# A nanobody on a helix and its flanking loops

A surface that mixes greasy side chains with acidic groups and open backbone poses a chemical problem: a partner must cover the nonpolar parts without stranding polar atoms away from water. The nucleotidyltransferase domain-containing protein of Eisenbergiella tayi offered such a site, made of a helix, nearby loops and the start of the chain. All structures and binding outcomes here came from a model, and none was measured.

Target sequence: MQELLLTDEIVDRIKVEAIDLVKDIMGVNLVQVILYGSCARGDFTDDSDIDIALLINCDRMEAKKYEDGLASAATELAMKYFAIVNFVSPL

Starting nanobody (VHH): QVQLQESGGGLVQAGGSLRLSCAASGSTSSIYAMGWYRQAPGKLRELVAAIAAGGPTAYADSVKGRFTISRDNAKNTVYLQMNSLKAEDTAVYYCNALLIEGGRRVAYWGQGTQVTVSS

Predicted complex (target, then binder):
Amino acid sequence: MQELLLTDEIVDRIKVEAIDLVKDIMGVNLVQVILYGSCARGDFTDDSDIDIALLINCDRMEAKKYEDGLASAATELAMKYFAIVNFVSPL
Amino acid sequence: QVQLQESGGGLVQAGGSLRLSCAASGSTSSIYAMGWYRQAPGKLRELVAAIAAGGPTAYADSVKGRFTISRDNAKNTVYLQMNSLKAEDTAVYYCNALLIEGGRRVAYWGQGTQVTVSS
């Protein structure tokens, strides 16, 4: 059994890798990747989710085309870092 | 507590196929992801394939199109179908499972199974 330790370094690595993964998925429709929630505030705990907002340059119909790819990216990051990663598009 | 048991490793010629199994037993209801890692001598352990409880999968670039991860929920078993095997796939393959246990994220690992691909 291995307990996960969530640190600022791990959160930053997840953000950096999420940027690369989401760019490969969304291409020109990705404007910005934004960490938010407890990880952005710095008040996260070892069991906090990693919440990542995607600022996008497309409508909701086109954004739906990326859902499977984003779910796969979240799964990859979860396994690599023993984390729970949520992508959201507020627009 | 969760126990993981890998099976299906062995010696196979390049171009061949193997199917690895990972059976989970114990308190398995809170598993949120399972996956396969591999480690060759002198190299770091790397993620090969993963499957989340909801169904999404992920693969390393080096195995996409050749390997398929799947899950049999009735048997609490995850499979790795490995086709078109290459010498560079030679490694010990480890199953793992990610869980919420007592409000904490934890990982459990299997003991590993050797896969050897001969030219």

Residues are numbered sequentially along each chain, not by an antibody scheme. Every mutation was in the binder, and each variant was built on and compared with the baseline, the best design up to that point.

## CDR3 and the acidic loop

The CDR3 mutation Arg105→Asp was predicted to weaken binding to the target greatly. The arginine had hydrogen-bonded to the backbone of target Asp46, Asp47, Ser48 and Phe82, paired its own backbone with target Leu4, and packed on neighbours including target Ala83 and Ile84. The variant had no reliable pose. Aspartate is short, cannot donate those side-chain hydrogen bonds, and probably brought an unwelcome negative charge to an acidic loop.

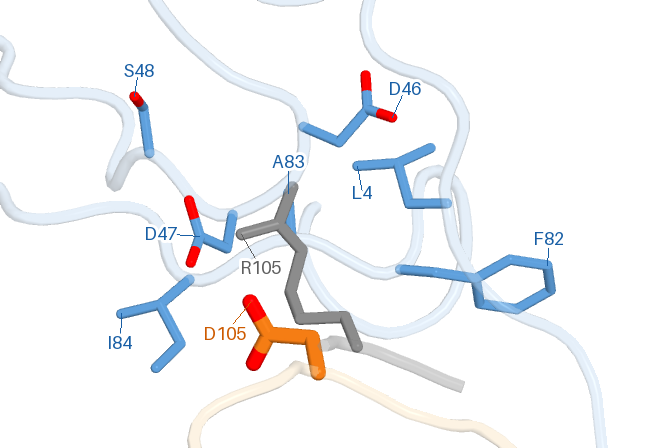
Binder Arg105→Asp near target Leu4, Asp46, Asp47, Ser48 and Phe82, with the old side chain gray, the new one orange and target residues blue. The close-ups each come from a single predicted structure, whose polar contacts are dashed; the discussion ignores those that don't recur across predictions.

## The surface around target Met79

With Gly35→Trp in CDR1 and Ile51→Gln in CDR2, the binder's modelled hold became far looser. The original residues had only grazed target Met79 and Thr75, respectively, and the variant could not be placed with confidence. Tryptophan may have overfilled the space at a glycine, or glutamine may have disturbed the binder's core; the two effects could not be separated.

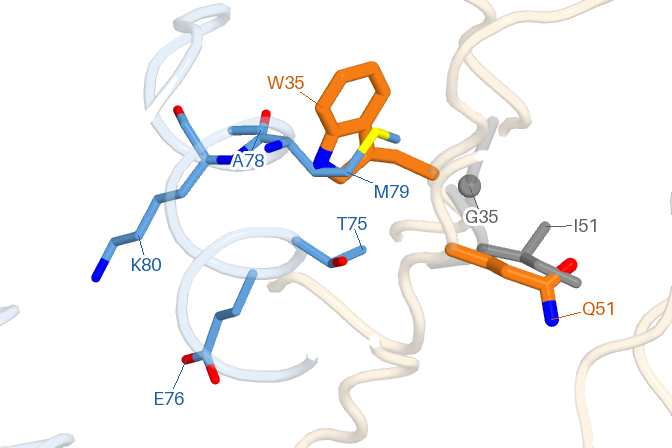
Binder Gly35→Trp and Ile51→Gln laid onto the baseline pose, with target Thr75, Glu76, Ala78, Met79 and Lys80.

For Leu98→Ile in CDR3, the model expected binding to hold. Both isomers packed on target Met79 and Phe82. Binder Tyr32 gained contact with target Ala78, while binder Arg105 and Trp109 lost packing on target Leu4 and Phe82, respectively. The patch seemed indifferent to where the side chain branched, and leucine stayed.

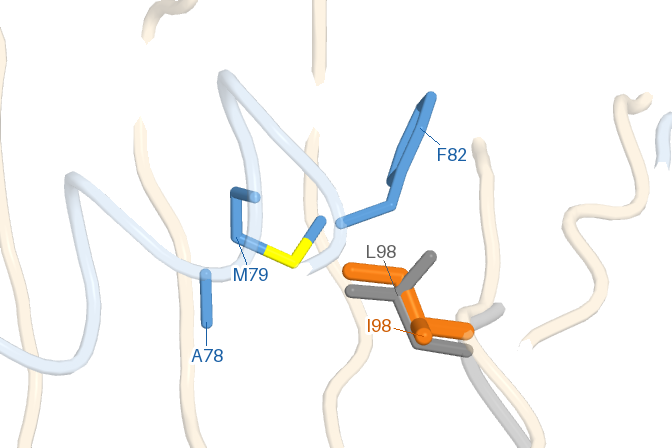
Binder Leu98→Ile with target Ala78, Met79 and Phe82.

Following Leu98→Lys, the predicted complex was about equally stable. Lysine kept both packing contacts and added a hydrogen bond to the backbone of target Met79, amid small gains and losses nearby. Its long hydrocarbon stem probably stood in for leucine, but the extra bond brought no net benefit, and the baseline was unchanged.

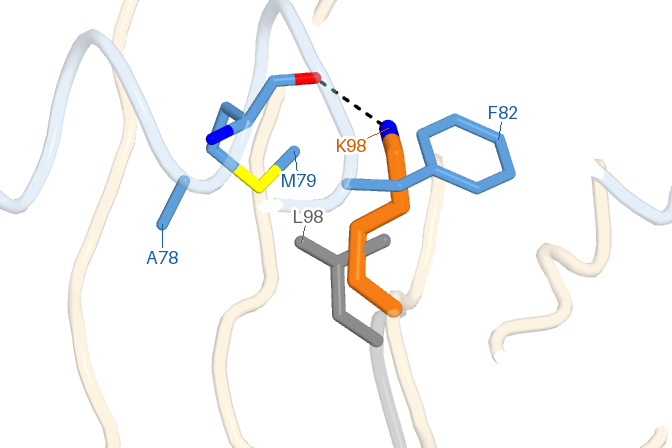
Binder Leu98→Lys with target Ala78, Met79 and Phe82.

At the same position, Leu98→Asp was computed to weaken binding sharply. No dependable pose replaced leucine's packing on target Met79 and Phe82. Since lysine had been tolerated, charge as such was an unlikely cause. Aspartate more probably failed because it has little hydrocarbon to offer and holds its carboxylate close to the greasy patch.

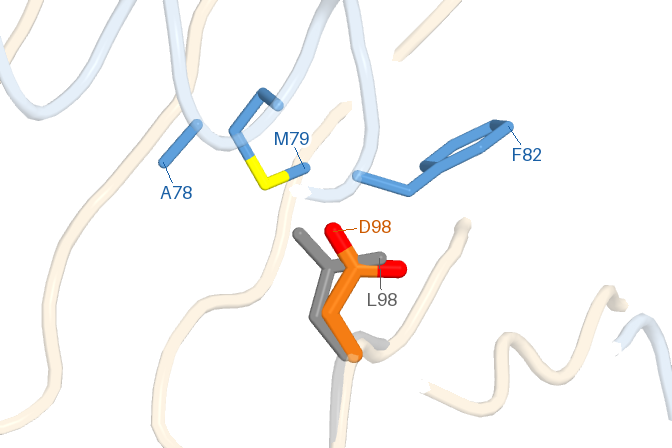
Binder Leu98→Asp laid onto the baseline pose, with target Ala78, Met79 and Phe82.

## CDR1 and CDR2 along the helix

The CDR2 mutation Ala52→Ser left the predicted hold neither tighter nor looser. Alanine had merely brushed target Thr75, whereas serine hydrogen-bonded to it. That bond may only have replaced bonds to water, and the mutation was not kept.

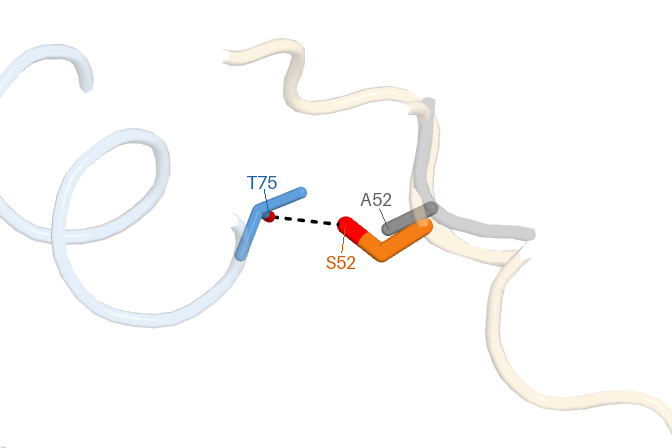
Binder Ala52→Ser with target Thr75.

For Tyr32→Ala in CDR1 together with Ala50→Ser in CDR2, the model expected binding to rise. Position 32 lost its packing on target Ile84, which binder Ile100 now touched, and serine lay against target Met79 as alanine had. Binder Leu47 gained target Lys80, binder Leu98 shifted from target Met79 to Ala78, and binder Arg105 let go of target Asp47. This suggested a resettling of the interface, though neither mutation could be credited alone. The variant became the baseline.

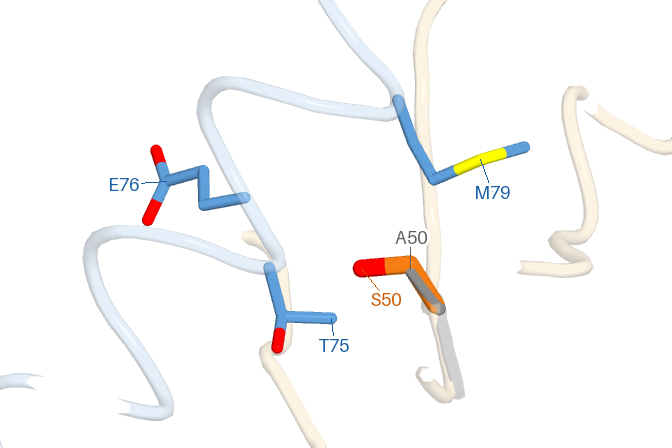
Binder Ala50→Ser with target Thr75, Glu76 and Met79.

## Core and rim positions

Following Gly103→Arg in CDR3, the modelled complex was much less stable. Glycine had made only slight contact with target Asp47, and the variant had no trustworthy pose despite placing a positive charge near that acid. The contacts did not explain this; the loop may need glycine's flexibility or small size.

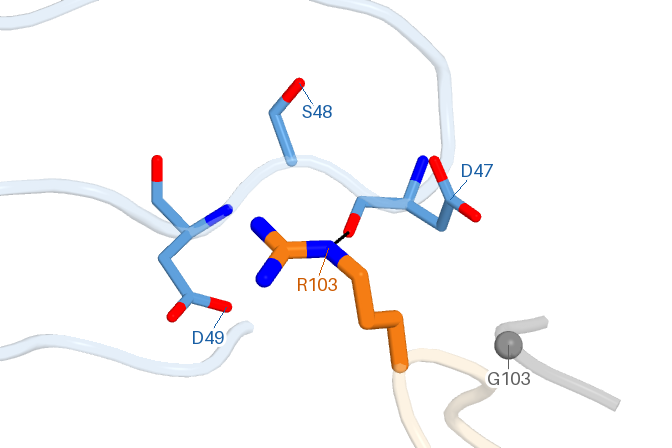
Binder Gly103→Arg with target Asp47, Ser48 and Asp49.

The CDR1 mutation Met34→Ile was predicted to strengthen binding greatly. Both side chains scarcely reached target Met79, but binder Tyr37 gained packing on target Phe82, and binder Asn96 on target Met79 and Phe82. The effect therefore looked indirect. Position 34 usually points into a nanobody's core, where a β-branched residue may have steadied the strand that faces the target. Isoleucine joined the baseline.

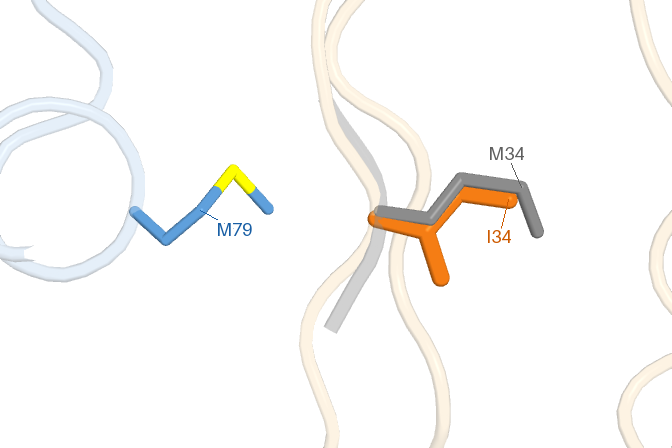
Binder Met34→Ile with target Met79.

With Ala107→Ser in CDR3, the computed hold was far looser. Alanine had packed on target Leu4 and Phe82 while its backbone hydrogen-bonded to that of target Gln2. No convincing pose emerged with serine, whose hydroxyl was probably costly to bury between two nonpolar residues.

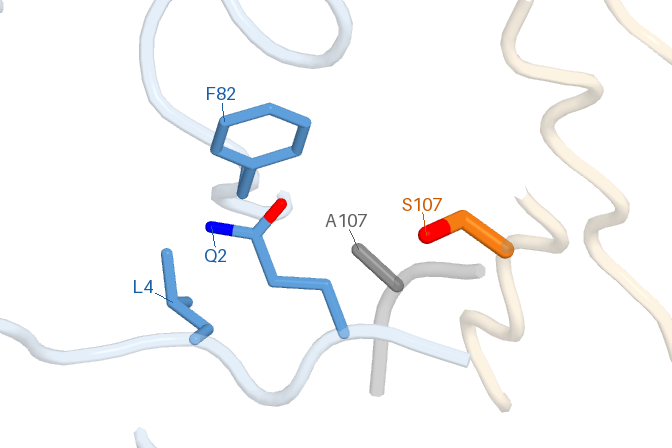
Binder Ala107→Ser with target Gln2, Leu4 and Phe82.

For Ala58→Lys in CDR2 with Tyr108→Met in CDR3, the model expected binding to fall steeply. Alanine had packed on target Glu76 and tyrosine on target Met1, and the variant's placement was uncertain. Lysine might have crowded the helix instead of pairing with the glutamate, or the aromatic ring might have been missed.

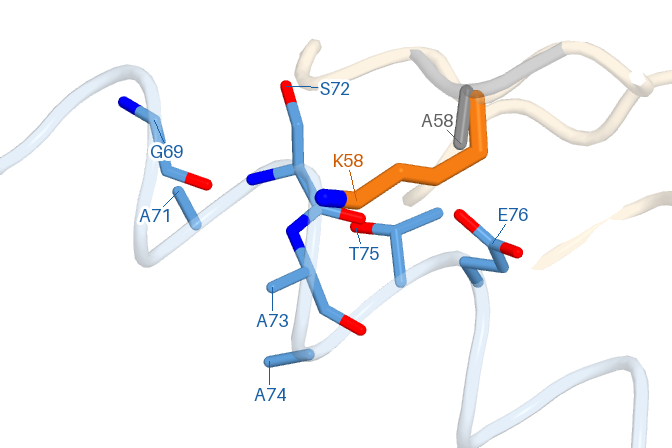
Binder Ala58→Lys laid onto the baseline pose, with target residues including Ser72, Thr75 and Glu76.

Following Gly35→Ser and the CDR2 mutation Thr57→Ile, the predicted complex was far less stable and had no reliable pose. Glycine had lain just within reach of target Met79. Threonine had bonded to target Ser72 through its backbone, which isoleucine could in principle also do. Both variants that replaced Gly35 had now fared badly, hinting at a tight space, but each carried a second mutation.

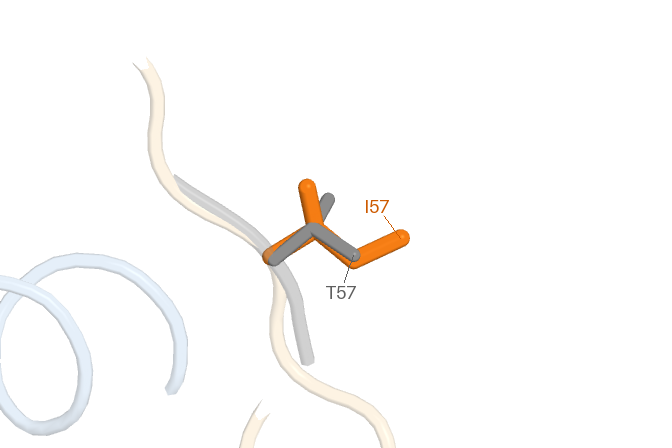
Binder Thr57→Ile laid onto the baseline pose, with no target residue close enough to be drawn.

## Contacts with target Ala71 and Ile84

The CDR2 mutation Pro56→Ala was predicted to leave binding much as it was. Either residue packed on target Ala71, so a small nonpolar contact apparently sufficed without proline's ring. The baseline kept proline.

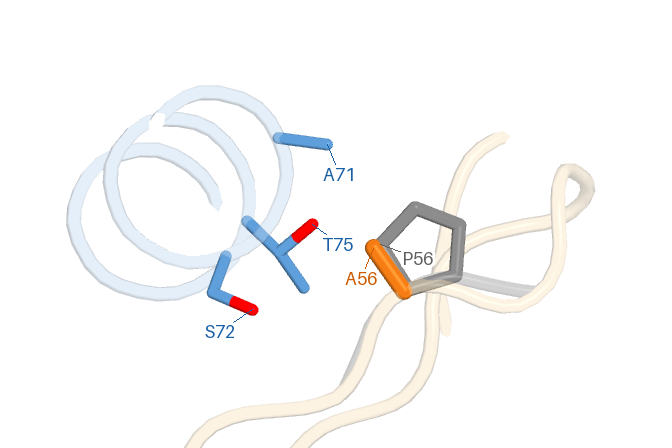
Binder Pro56→Ala with target Ala71, Ser72 and Thr75.

With Ile100→Val in CDR3, the modelled hold was neither tighter nor looser. Valine still packed on target Ile84, suggesting that isoleucine's extra carbon added little. The mutation was not carried forward.

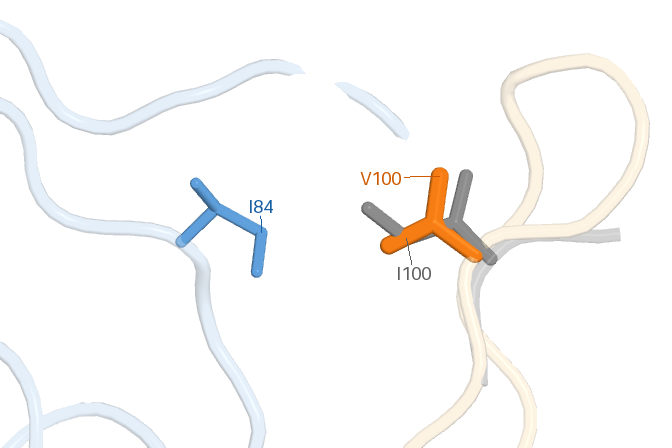
Binder Ile100→Val with target Ile84.

For Ala32→Tyr, the model expected binding to rise. Alanine had made no lasting contact, whereas the restored ring again packed on target Ile84, presumably covering nonpolar surface beyond a methyl group's reach. This variant became the baseline. It also suggested that the earlier paired gain had come from Ser50, although the background now included Ile34.

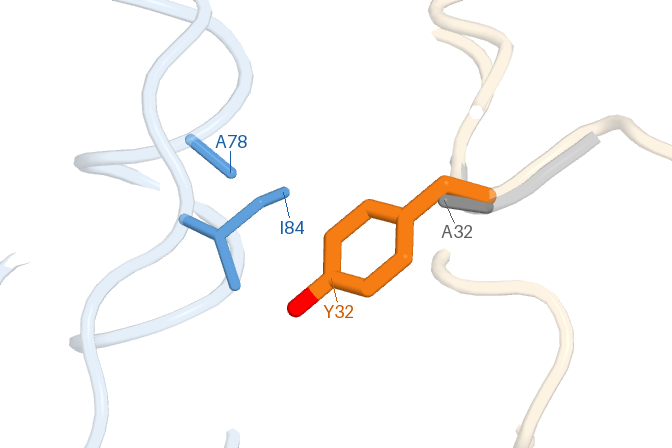
Binder Ala32→Tyr with target Ala78 and Ile84.

## The binder face over the helix

Following Ser50→Tyr, the computed complex was much less stable. Serine had fitted against target Met79, but with tyrosine the model found no credible arrangement. As alanine had also been accommodated, the likely problem was a ring too large for the gap over the helix.

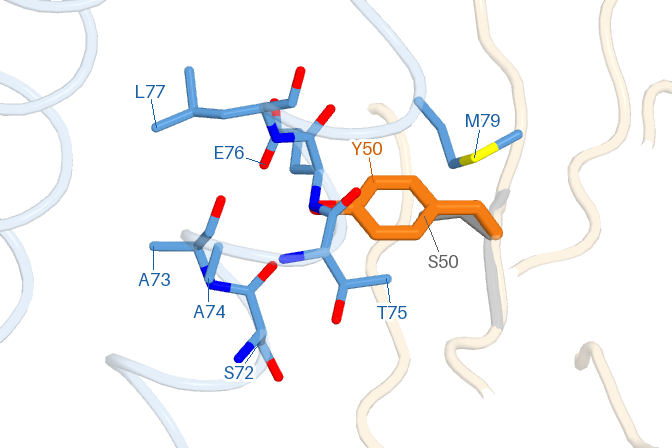
Binder Ser50→Tyr laid onto the baseline pose, with target residues including Thr75, Glu76 and Met79.

The CDR3 mutations Asn96→Lys and Gly103→Asp together were predicted to weaken binding severely. Asparagine had packed on target Phe82, glycine had skirted target Asp47, and the variant's pose was unreliable. Lysine may have buried a charge, or aspartate may have hampered the loop, as arginine possibly had at that position.

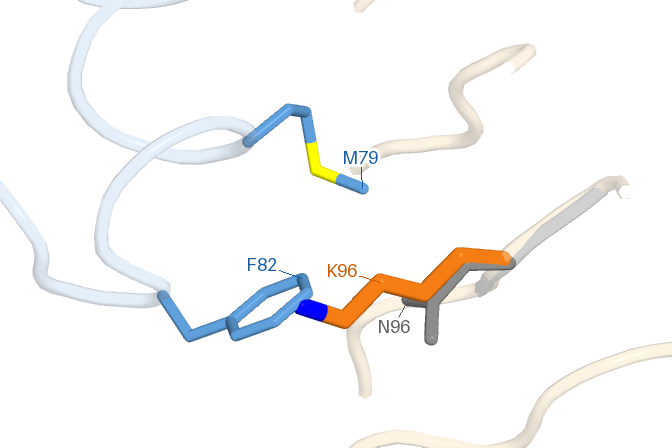
Binder Asn96→Lys laid onto the baseline pose, with target Met79 and Phe82.

With Ile34→Val, the predicted hold was essentially unchanged. Valine, like isoleucine, hardly met target Met79. Both are β-branched, which fitted the idea that this position acted through the binder's own structure. Isoleucine was retained.

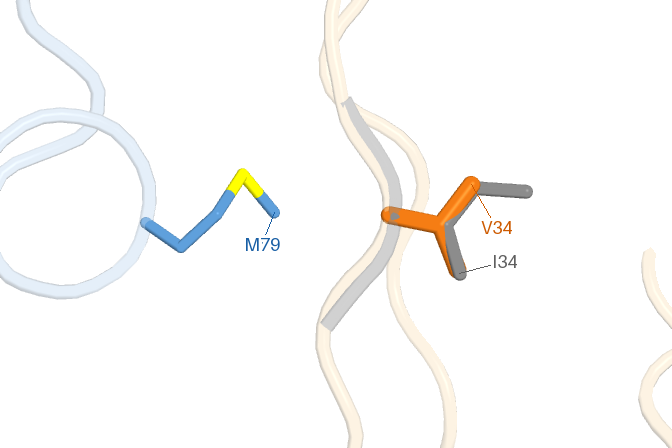
Binder Ile34→Val with target Met79.

For Ser50→Gln with Gly103→Arg, the model expected binding to fall sharply. Serine's packing on target Met79 and glycine's glancing contact with target Asp47 gave way to no dependable pose. Arg103 alone had already been very damaging in an earlier baseline, so this variant said little about glutamine.

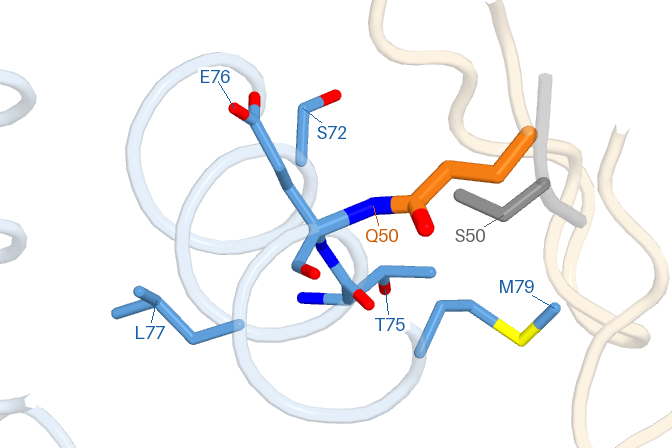
Binder Ser50→Gln with target Ser72, Thr75, Glu76, Leu77 and Met79.

## What the site asks of a binder

The best design carried Met34→Ile and Ala50→Ser, with Tyr32 restored. It had a confidently modelled interface and was predicted to bind far better than the starting nanobody.

Final sequence: QVQLQESGGGLVQAGGSLRLSCAASGSTSSIYAIGWYRQAPGKLRELVASIAAGGPTAYADSVKGRFTISRDNAKNTVYLQMNSLKAEDTAVYYCNALLIEGGRRVAYWGQGTQVTVSS

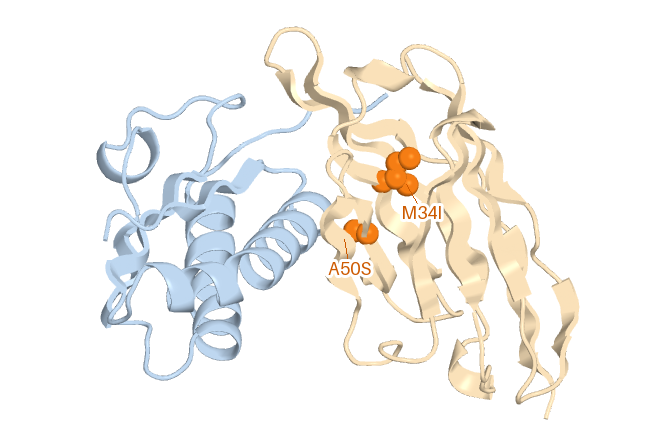
The whole final complex, with the target pale blue, the binder pale orange and side chains that differ from the start as orange spheres.

The predictions favored close nonpolar cover of target Met79, Phe82 and Ile84. Binder Ala33, Tyr37, Leu47, Ser50, Asn96, Leu98 and Trp109 surrounded the first two, while binder Tyr32 and Ile100 met the third. Position 98 accepted leucine, isoleucine or lysine, position 50 suited a small residue, and position 32 did better with tyrosine than alanine. Behind this face, isoleucine or valine was favored at position 34.

At the acidic loop, the models favored keeping binder Arg105, which bonded to the backbone of target Asp46; beside it, binder Arg104 formed a salt bridge with target Asp47. They also favored binder Gly103, and binder Ala107 where the backbone paired with target Gln2. Binder positions 52, 56 and 100 tolerated conservative changes without gain.

The predictions argued against aspartate at binder positions 98 and 105, a bulky ring at 50, a hydroxyl at 107 and arginine at 103. With less certainty, they also discouraged replacing binder Gly35.